# Interface edits in an antibody Fv against a Marinomonas carrier domain

The starting design was an antibody Fv modelled against a carrier domain-containing protein from an unclassified Marinomonas. It sat across a largely helical surface, held mainly by hydrophobic packing.

Target sequence: MSNYAASIPENKLALRSCLLSLLQGVNDLDEQENLVYYGLGSLQIMNLSIYWRNAGLAVNFIDLVKTPTLAAWWQLIEEKH

Starting design: VH: EVQLVESGGGLVQPGGSLRLSCAASGFDLIYYLMHWVRQAPGKGLEWVGLIFAGEGGTIYDPKFQDRATISADNSKNTAYLQMNSLRAEDTAVYYCARDGEYDSLYWGQGTLVTVSS VL: DIQMTQSPSSLSASVGDRVTITCRASRDIKNNFNWYQQKPGKAPKVLIYYKYYLEEGVPSRFSGSGSGTDYTLTISSLQPEDFATYYCLQADVTSLTFGQGTKVEIK

Here is the predicted structure of the unmutated complex.
Amino acid sequence: MSNYAASIPENKLALRSCLLSLLQGVNDLDEQENLVYYGLGSLQIMNLSIYWRNAGLAVNFIDLVKTPTLAAWWQLIEEKH
Amino acid sequence: EVQLVESGGGLVQPGGSLRLSCAASGFDLIYYLMHWVRQAPGKGLEWVGLIFAGEGGTIYDPKFQDRATISADNSKNTAYLQMNSLRAEDTAVYYCARDGEYDSLYWGQGTLVTVSS
Amino acid sequence: DIQMTQSPSSLSASVGDRVTITCRASRDIKNNFNWYQQKPGKAPKVLIYYKYYLEEGVPSRFSGSGSGTDYTLTISSLQPEDFATYYCLQADVTSLTFGQGTKVEIK
Repeated sequence: MSNYAASIPENKLALRSCLLSLLQGVNDLDEQENLVYYGLGSLQIMNLSIYWRNAGLAVNFIDLVKTPTLAAWWQLIEEKH
Repeated sequence: EVQLVESGGGLVQPGGSLRLSCAASGFDLIYYLMHWVRQAPGKGLEWVGLIFAGEGGTIYDPKFQDRATISADNSKNTAYLQMNSLRAEDTAVYYCARDGEYDSLYWGQGTLVTVSS
Repeated sequence: DIQMTQSPSSLSASVGDRVTITCRASRDIKNNFNWYQQKPGKAPKVLIYYKYYLEEGVPSRFSGSGSGTDYTLTISSLQPEDFATYYCLQADVTSLTFGQGTKVEIK
């Protein structure tokens, strides 16, 4: 996989695709379900926070893990981008 | 080689405070989650909290939230645990642990804190 | 929050015996599940990570199995150096949850 997956998702569908690419054996995400229960690990979340912050999104690791859902993360991206 | 060395343990009076250090070598602290875990004599393992040293963000077990502070000094590659209002039940070996490749923890040797009058 | 119930709390066995230790979670576990060995006076060391994967340098007599809420650590032929306490661990990004431990004593 190329490193361009580290860019800030441009829309909710792009965020969904990014998250699905990080998860094994998952082909659909409930927007309100805890991403950790889908198997997203702490290192993956740390890397996302670093990648997105390096791309200019003012988001940190704690913001992401407070409510680790697709819906909440998209709201953060909309608010901070 | 990866190494974690805890220090700062010893005898403390009830109501006192502790400040423990976790010196890391062989890796850069800023890229990892660092946990503090304790073990009372003859008892099991108990999580205290974590820090992401690269950002300074912390999360605590609720029972320690009001009297524990986890911090890091990135120039010294060292994490810290401060605990206040100590009681006898805080007597334990305190470990730091690096949260590495997906849920694999690497542990330091531990430092003993004894809370006794 | 996940609760981990580990059994038995202790056991005694002879060298060469097959030993099993179980850990039951209060909900389904995905990937963040490990087994640790702790010898007296020493820090815990990882044996099994990601439910089933043997850590480098750990003897092949150790194995992890299970799915959903029930997990088992097996020692196929107990050796004298396996005298230790064993813990299961669920690592959430917001916390760590340990089983209460199983002390294995060699007769």

Residues are numbered sequentially along each chain. H: and L: mark the binder's heavy and light chains, and target residues carry no prefix. H:L33 and H:F52 covered M46 and F61, flanked by H:I59 against I62 and a salt bridge from H:E55 to R53. L:R27 and L:K30 lay against Y37, while L:V93 nestled among V36, S42, I45 and V65.

All structures and outcomes here were computed rather than measured, and real binding may differ. Each candidate was built on and compared with the reference, the best design up to that point.

## 1. H:Y102->W and L:K30->A

H:Y102 had no stable target contact, whereas L:K30 rested on Y37. The candidate underperformed the starting design in silico and could not be placed confidently on the target. Alanine may have been too short to cover Y37, although the tryptophan could also have interfered.

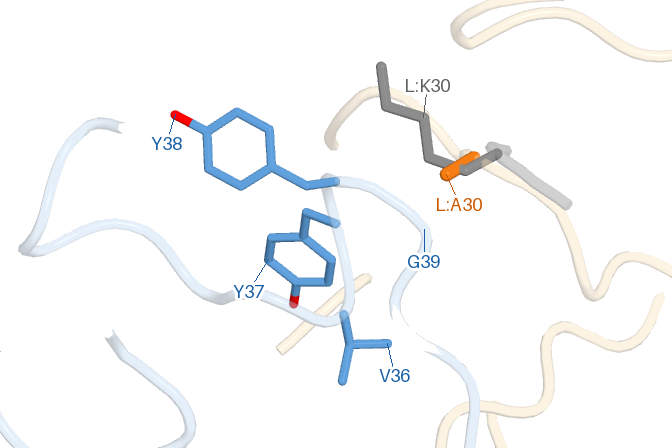
L:K30->A near Y37 and Y38, with the old side chain gray, the new one orange and target residues blue. The close-ups each come from a single predicted structure, whose polar contacts are dashed; the text counts only contacts that most of the models share.

## 2. H:Y32->N and H:E55->D

H:Y32 grazed M46. H:E55, besides pairing with R53, lay against N60 and F61 and hydrogen-bonded to the F61 backbone. Together the edits were predicted to boost binding, and both entered the reference.

H:N32 remained marginal, while H:D55 kept the N60 contact and backbone bond without the salt bridge. That bridge therefore seemed dispensable, and the shorter carboxylate may have fitted the backbone more comfortably, though neither edit was tested alone.

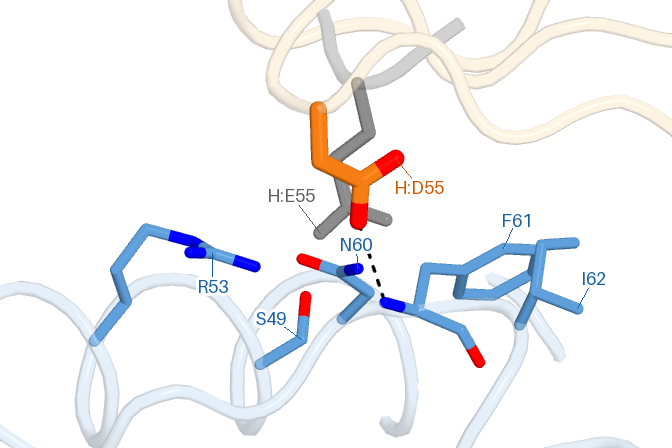
H:E55->D beside R53, N60 and F61.

## 3. H:L50->I and H:D99->W

H:L50 only brushed F61, as H:D99 did S42. Predicted binding diminished sharply, and no reliable pose emerged. A bulky indole beside the small, polar S42 was a plausible cause, although isoleucine's branching could also have disturbed CDR-H2.

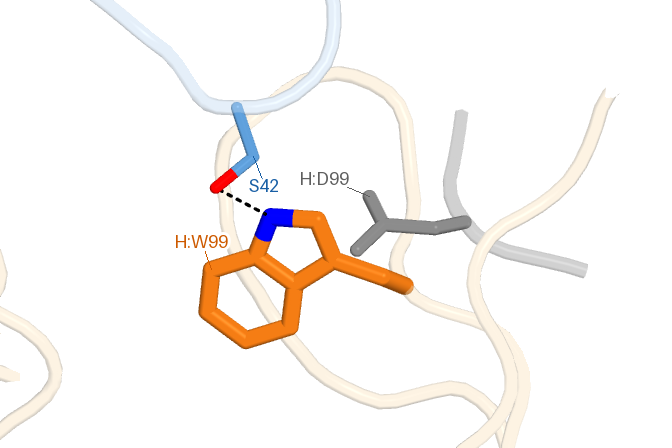
H:D99->W next to S42.

## 4. H:D55->N and H:T58->V

H:D55 touched N60 and bonded to the F61 backbone, while H:T58 scarcely reached I62. In silico, this pair fell far below the reference. Its placement was uncertain, but neutral asparagine generally accepts hydrogen bonds less strongly than aspartate and may have loosened the backbone attachment.

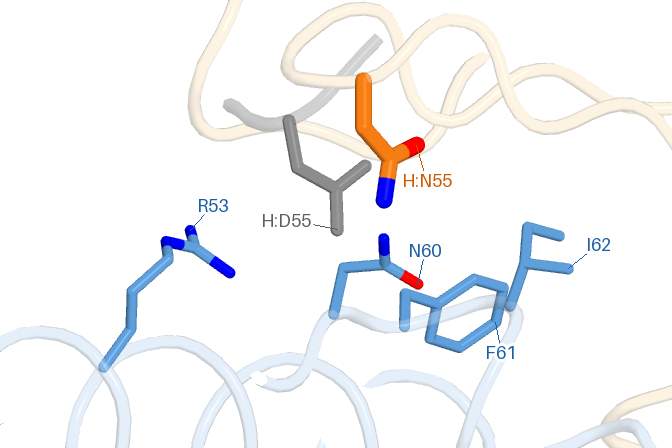
H:D55->N near R53, N60 and F61.

## 5. H:G57->P, H:D103->L, L:N31->Y and L:V93->I

H:G57 skimmed I62, H:D103 hydrogen-bonded to S42, and both light-chain residues met V36, with L:V93 also reaching S42, I45 and V65. The combination was predicted to diminish binding greatly, leaving no dependable pose. Leucine's side chain could not replace the hydrogen bond, and proline may have strained CDR-H2, but the effects were inseparable.

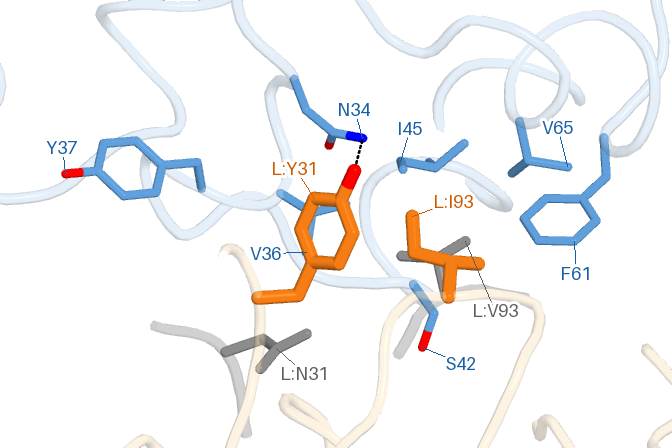
L:V93->I and L:N31->Y around V36, S42 and V65.

## 6. H:D55->P, H:G57->A, H:I59->E and L:K30->R

H:D55 held the F61 backbone, H:I59 and more faintly H:G57 met I62, and L:K30 leaned on Y37. The candidate underperformed severely in silico, with its contacts unresolved. Losing a hydrogen-bond acceptor while bringing a charge against hydrophobic I62 probably contributed.

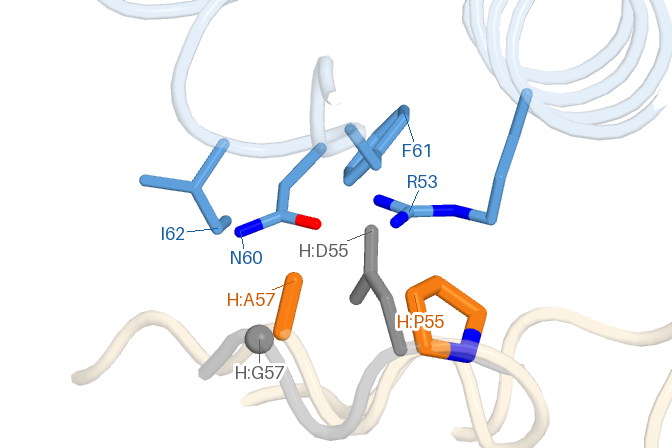
H:D55->P and H:G57->A near F61 and I62, overlaid on the reference pose.

## 7. H:Y31->N, H:F52->L, H:T58->A and L:V93->S

H:F52 covered M46, I50 and F61, and L:V93 sat between V36 and V65. H:Y31 lightly touched M46 and I50, as H:T58 did I62. Binding was predicted to diminish markedly, and no clear arrangement was found. Shrinking all these side chains at once may have removed too much packing, without showing any single edit to be harmful.

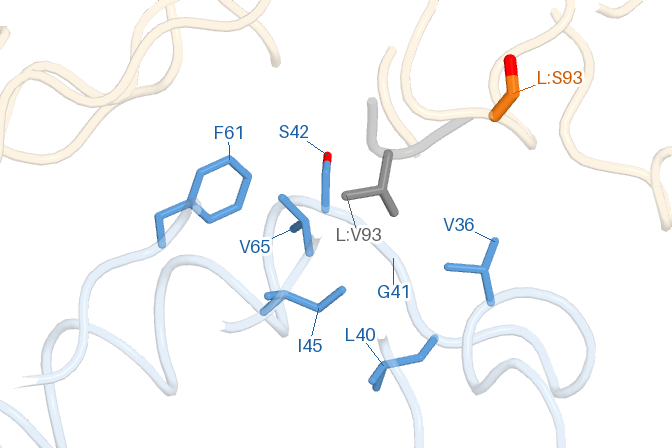
L:V93->S near V36, S42 and V65, superimposed on the reference pose.

## 8. H:L33->Y, H:D55->Q, L:D92->T and L:V93->N

H:L33 and H:D55 both engaged F61, while L:D92 lay at the fringe of V36, beside the patch occupied by L:V93. This set underperformed by a wide margin in silico and lacked a trustworthy pose. Crowding near F61 and loss of the short carboxylate were both possible reasons.

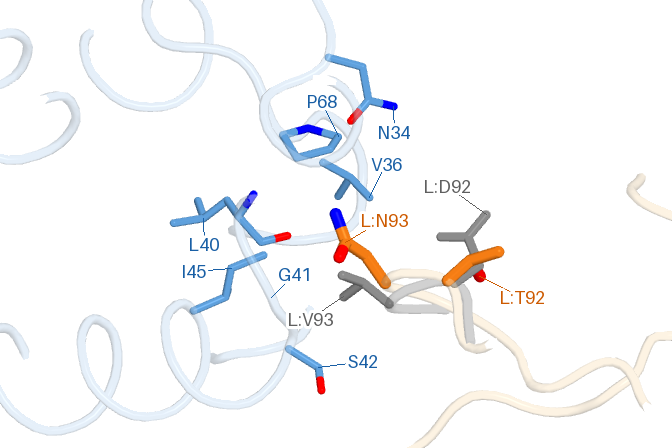
L:V93->N and L:D92->T near V36, S42 and I45, laid onto the reference pose.

## 9. H:L33->F and H:D103->T

H:L33 rested against F61, and H:D103 bonded to S42. The edits were predicted to diminish binding. Without a confident structure the cause stayed tentative: the rigid ring may have fitted less well than leucine, or threonine may have fallen short of S42.

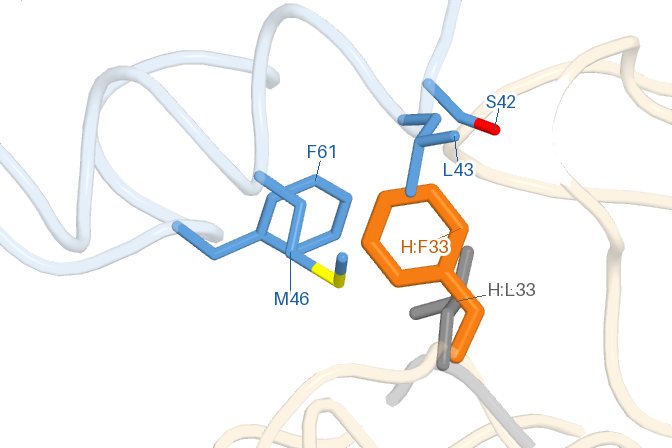
H:L33->F among S42, M46 and F61, overlaid on the reference pose.

## 10. H:N32->D, H:T58->A, H:E101->L and L:N31->Q

The heavy-chain residues made glancing contacts with M46, I62 and L43, respectively, and L:N31 lay against V36. The candidate underperformed in silico. Its pose was unresolved, and these mostly peripheral contacts did not explain the decline.

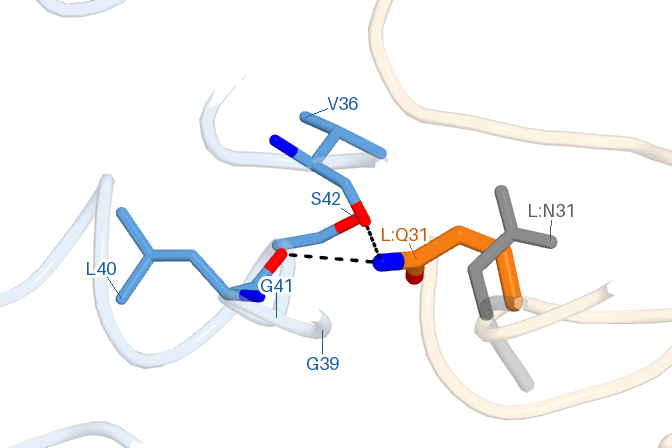
L:N31->Q near V36, G39 and S42.

## 11. H:L33->Y and L:K30->F

Aromatic rings replaced the leucine facing F61 and the lysine facing Y37. Computed binding diminished steeply, with no convincing placement. Every candidate with a ring at H:L33 had now fared poorly, suggesting limited room there, although other edits always accompanied it.

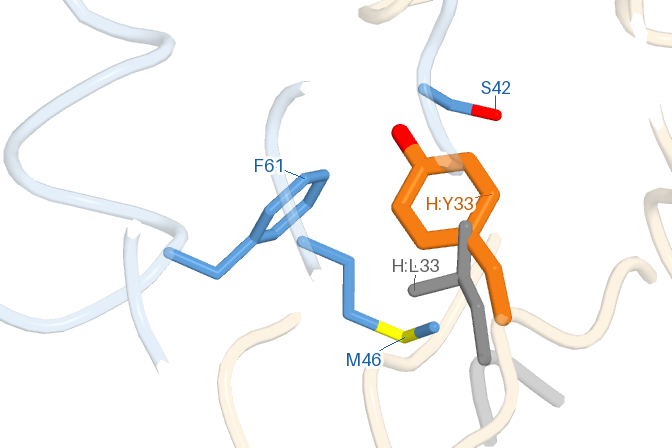
H:L33->Y beside S42, M46 and F61.

## 12. H:L50->E and H:D55->E

H:L50 was at the edge of contact with F61, whose backbone bonded to H:D55. The reference far outperformed this candidate in silico, and the new contacts could not be assigned. Since the starting design had accommodated H:E55, suspicion fell more on H:E50, which may have buried a charge near F61.

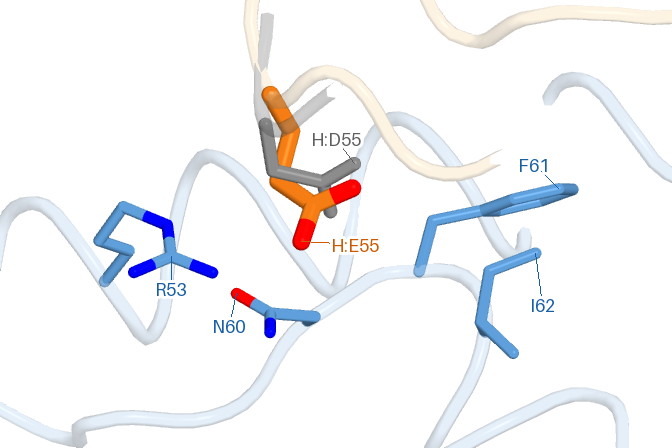
H:D55->E near R53, N60 and F61, superimposed on the reference pose.

## 13. H:D99->E and L:K30->L

H:D99 only just reached S42, and L:K30 lay along Y37. This pair outperformed the reference in silico and was carried forward.

H:E99 hydrogen-bonded to S42, and L:L30 contacted both Y37 and Y38. Nearby, H:L33 regained S42 and M46, and H:D103 bonded to the S42 backbone. Glutamate's extra reach and leucine's nonpolar fit against the tyrosines may jointly have seated the Fv more closely.

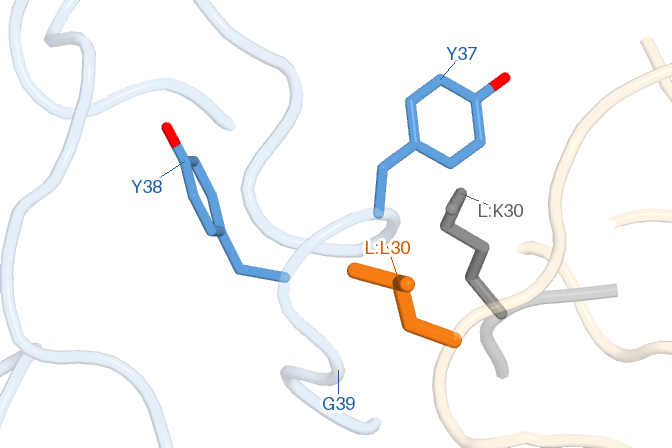
L:K30->L beside Y37, Y38 and G39.

## 14. H:L33->W and L:N31->I

H:L33 now sat among S42, M46 and F61, and L:N31 touched G39. The edits were predicted to diminish binding substantially. No pose was reliable, but tryptophan probably overfilled the leucine's site, consistent with the other aromatic replacements.

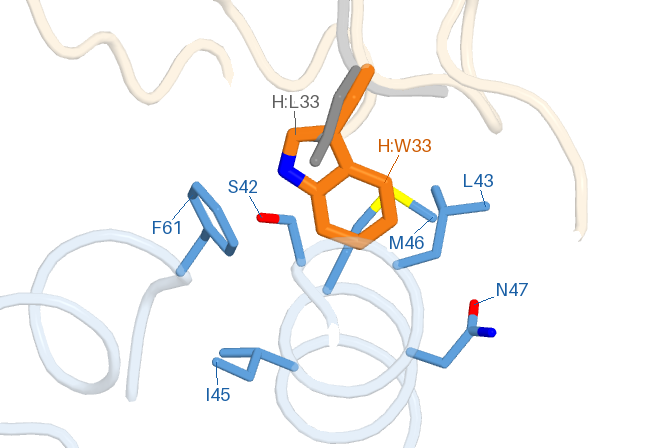
H:L33->W among S42, M46 and F61, laid onto the reference pose.

## 15. H:Y31->E and L:N31->Y

H:Y31 brushed M46 and I50, while L:N31 adjoined G39. The candidate underperformed heavily in silico and had no well-defined placement. Glutamate may have been unsuited to its hydrophobic neighbours, or tyrosine too large beside the target loop.

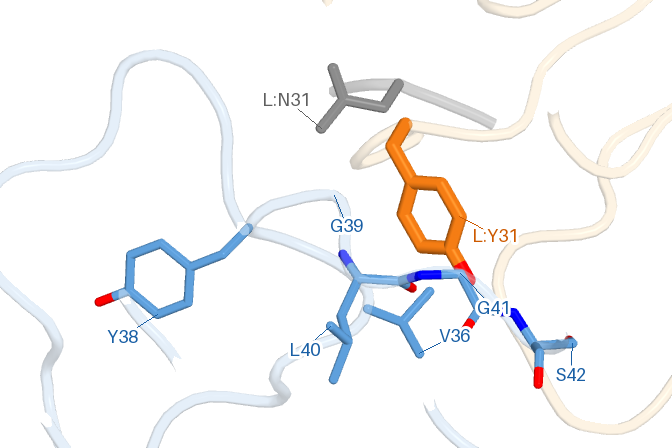
L:N31->Y near V36, G39 and G41, overlaid on the reference pose.

## 16. H:G54->Y, L:N32->K, L:D92->L and L:V93->S

Of these residues, only L:V93 made steady contacts, with V36, S42, I45 and V65. The combination was predicted to boost binding and became the reference.

H:Y54 lay across I50 and R53 and hydrogen-bonded to N54, L:K32 bonded to the G39 backbone, and L:L92 covered V36 and Y37. L:S93 merely grazed V36 and S42. H:E99 exchanged its S42 bond for contact with L43, H:D103 lost its S42 backbone bond, and L:N31 left G39, while L:T94 gained a bond to S42. The broader interface probably offset the lost valine packing, which could explain why serine was tolerated here despite its presence in candidate 7.

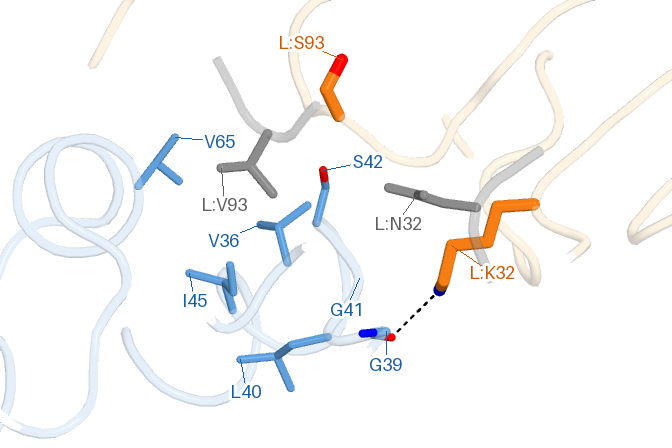
L:V93->S and L:N32->K around V36, G39 and S42.

## 17. H:F52->L and H:G100->V

H:F52 spanned M46, I50 and F61, and H:G100 lightly touched L43. The candidate outperformed the reference in silico, and both edits were kept.

H:L52 retained M46 and F61, H:V100 stayed marginal, and H:D103 gained a hydrogen bond to the L43 backbone. Leucine may have sufficed because H:Y54 now covered I50, unlike in candidate 7, while valine may have steadied CDR-H3. Neither contribution was isolated.

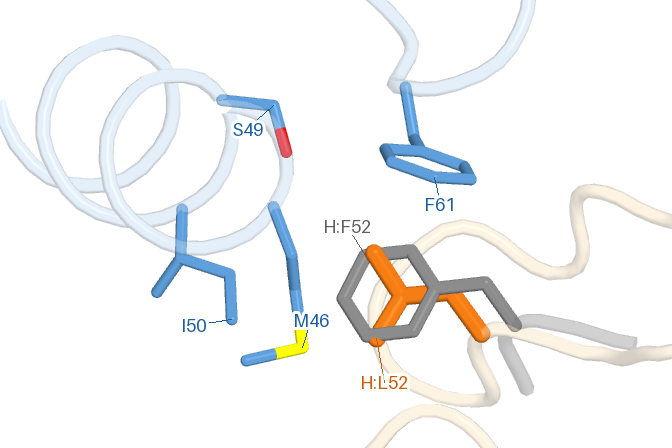
H:F52->L beside M46, I50 and F61.

## The resulting design and the target's preferences

Candidate 17 was the best design overall, far outperforming the start in silico with a confidently modelled interface. It combined the edits of candidates 2, 13, 16 and 17.

Final design: VH: EVQLVESGGGLVQPGGSLRLSCAASGFDLIYNLMHWVRQAPGKGLEWVGLILAYDGGTIYDPKFQDRATISADNSKNTAYLQMNSLRAEDTAVYYCAREVEYDSLYWGQGTLVTVSS VL: DIQMTQSPSSLSASVGDRVTITCRASRDILNKFNWYQQKPGKAPKVLIYYKYYLEEGVPSRFSGSGSGTDYTLTISSLQPEDFATYYCLQALSTSLTFGQGTKVEIK

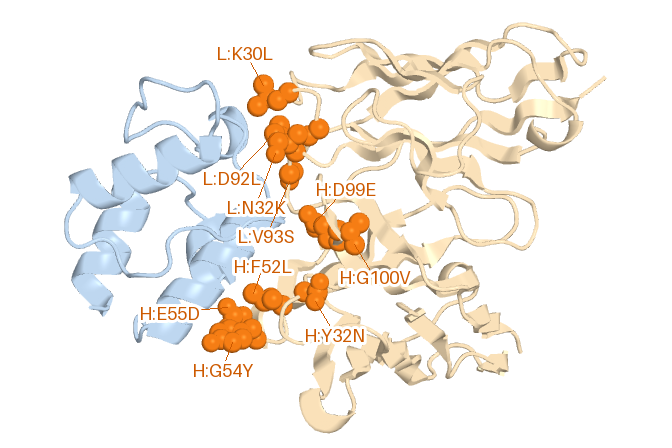
The final complex, with the target pale blue, the binder pale orange and side chains that differ from the start as orange spheres.

The predictions favored an aliphatic centre, with H:L33 and H:L52 against M46 and F61 and H:I59 against I62. Around it they favored broad packing surfaces: H:Y31 and H:Y54 over I50, and H:E99 alongside L43. On the light-chain side, nonpolar L:L30 and L:L92 joined L:R27 at Y37, with L:L92 also covering V36.

The preferred polar contacts mostly addressed the target's backbone, through the short carboxylates of H:D55 at F61 and H:D103 at L43, and the long donor side chain of L:K32 at G39. L:T94 supplied a small polar partner for S42.

Because edits always came in groups, the cautions remained inferences. The predictions argued against aromatic rings at H:L33, acidic residues at H:L50 or H:I59, bulky rings at H:E99 or L:N31, loss of the H:D55 carboxylate, and shrinking several packing residues without adding contact elsewhere.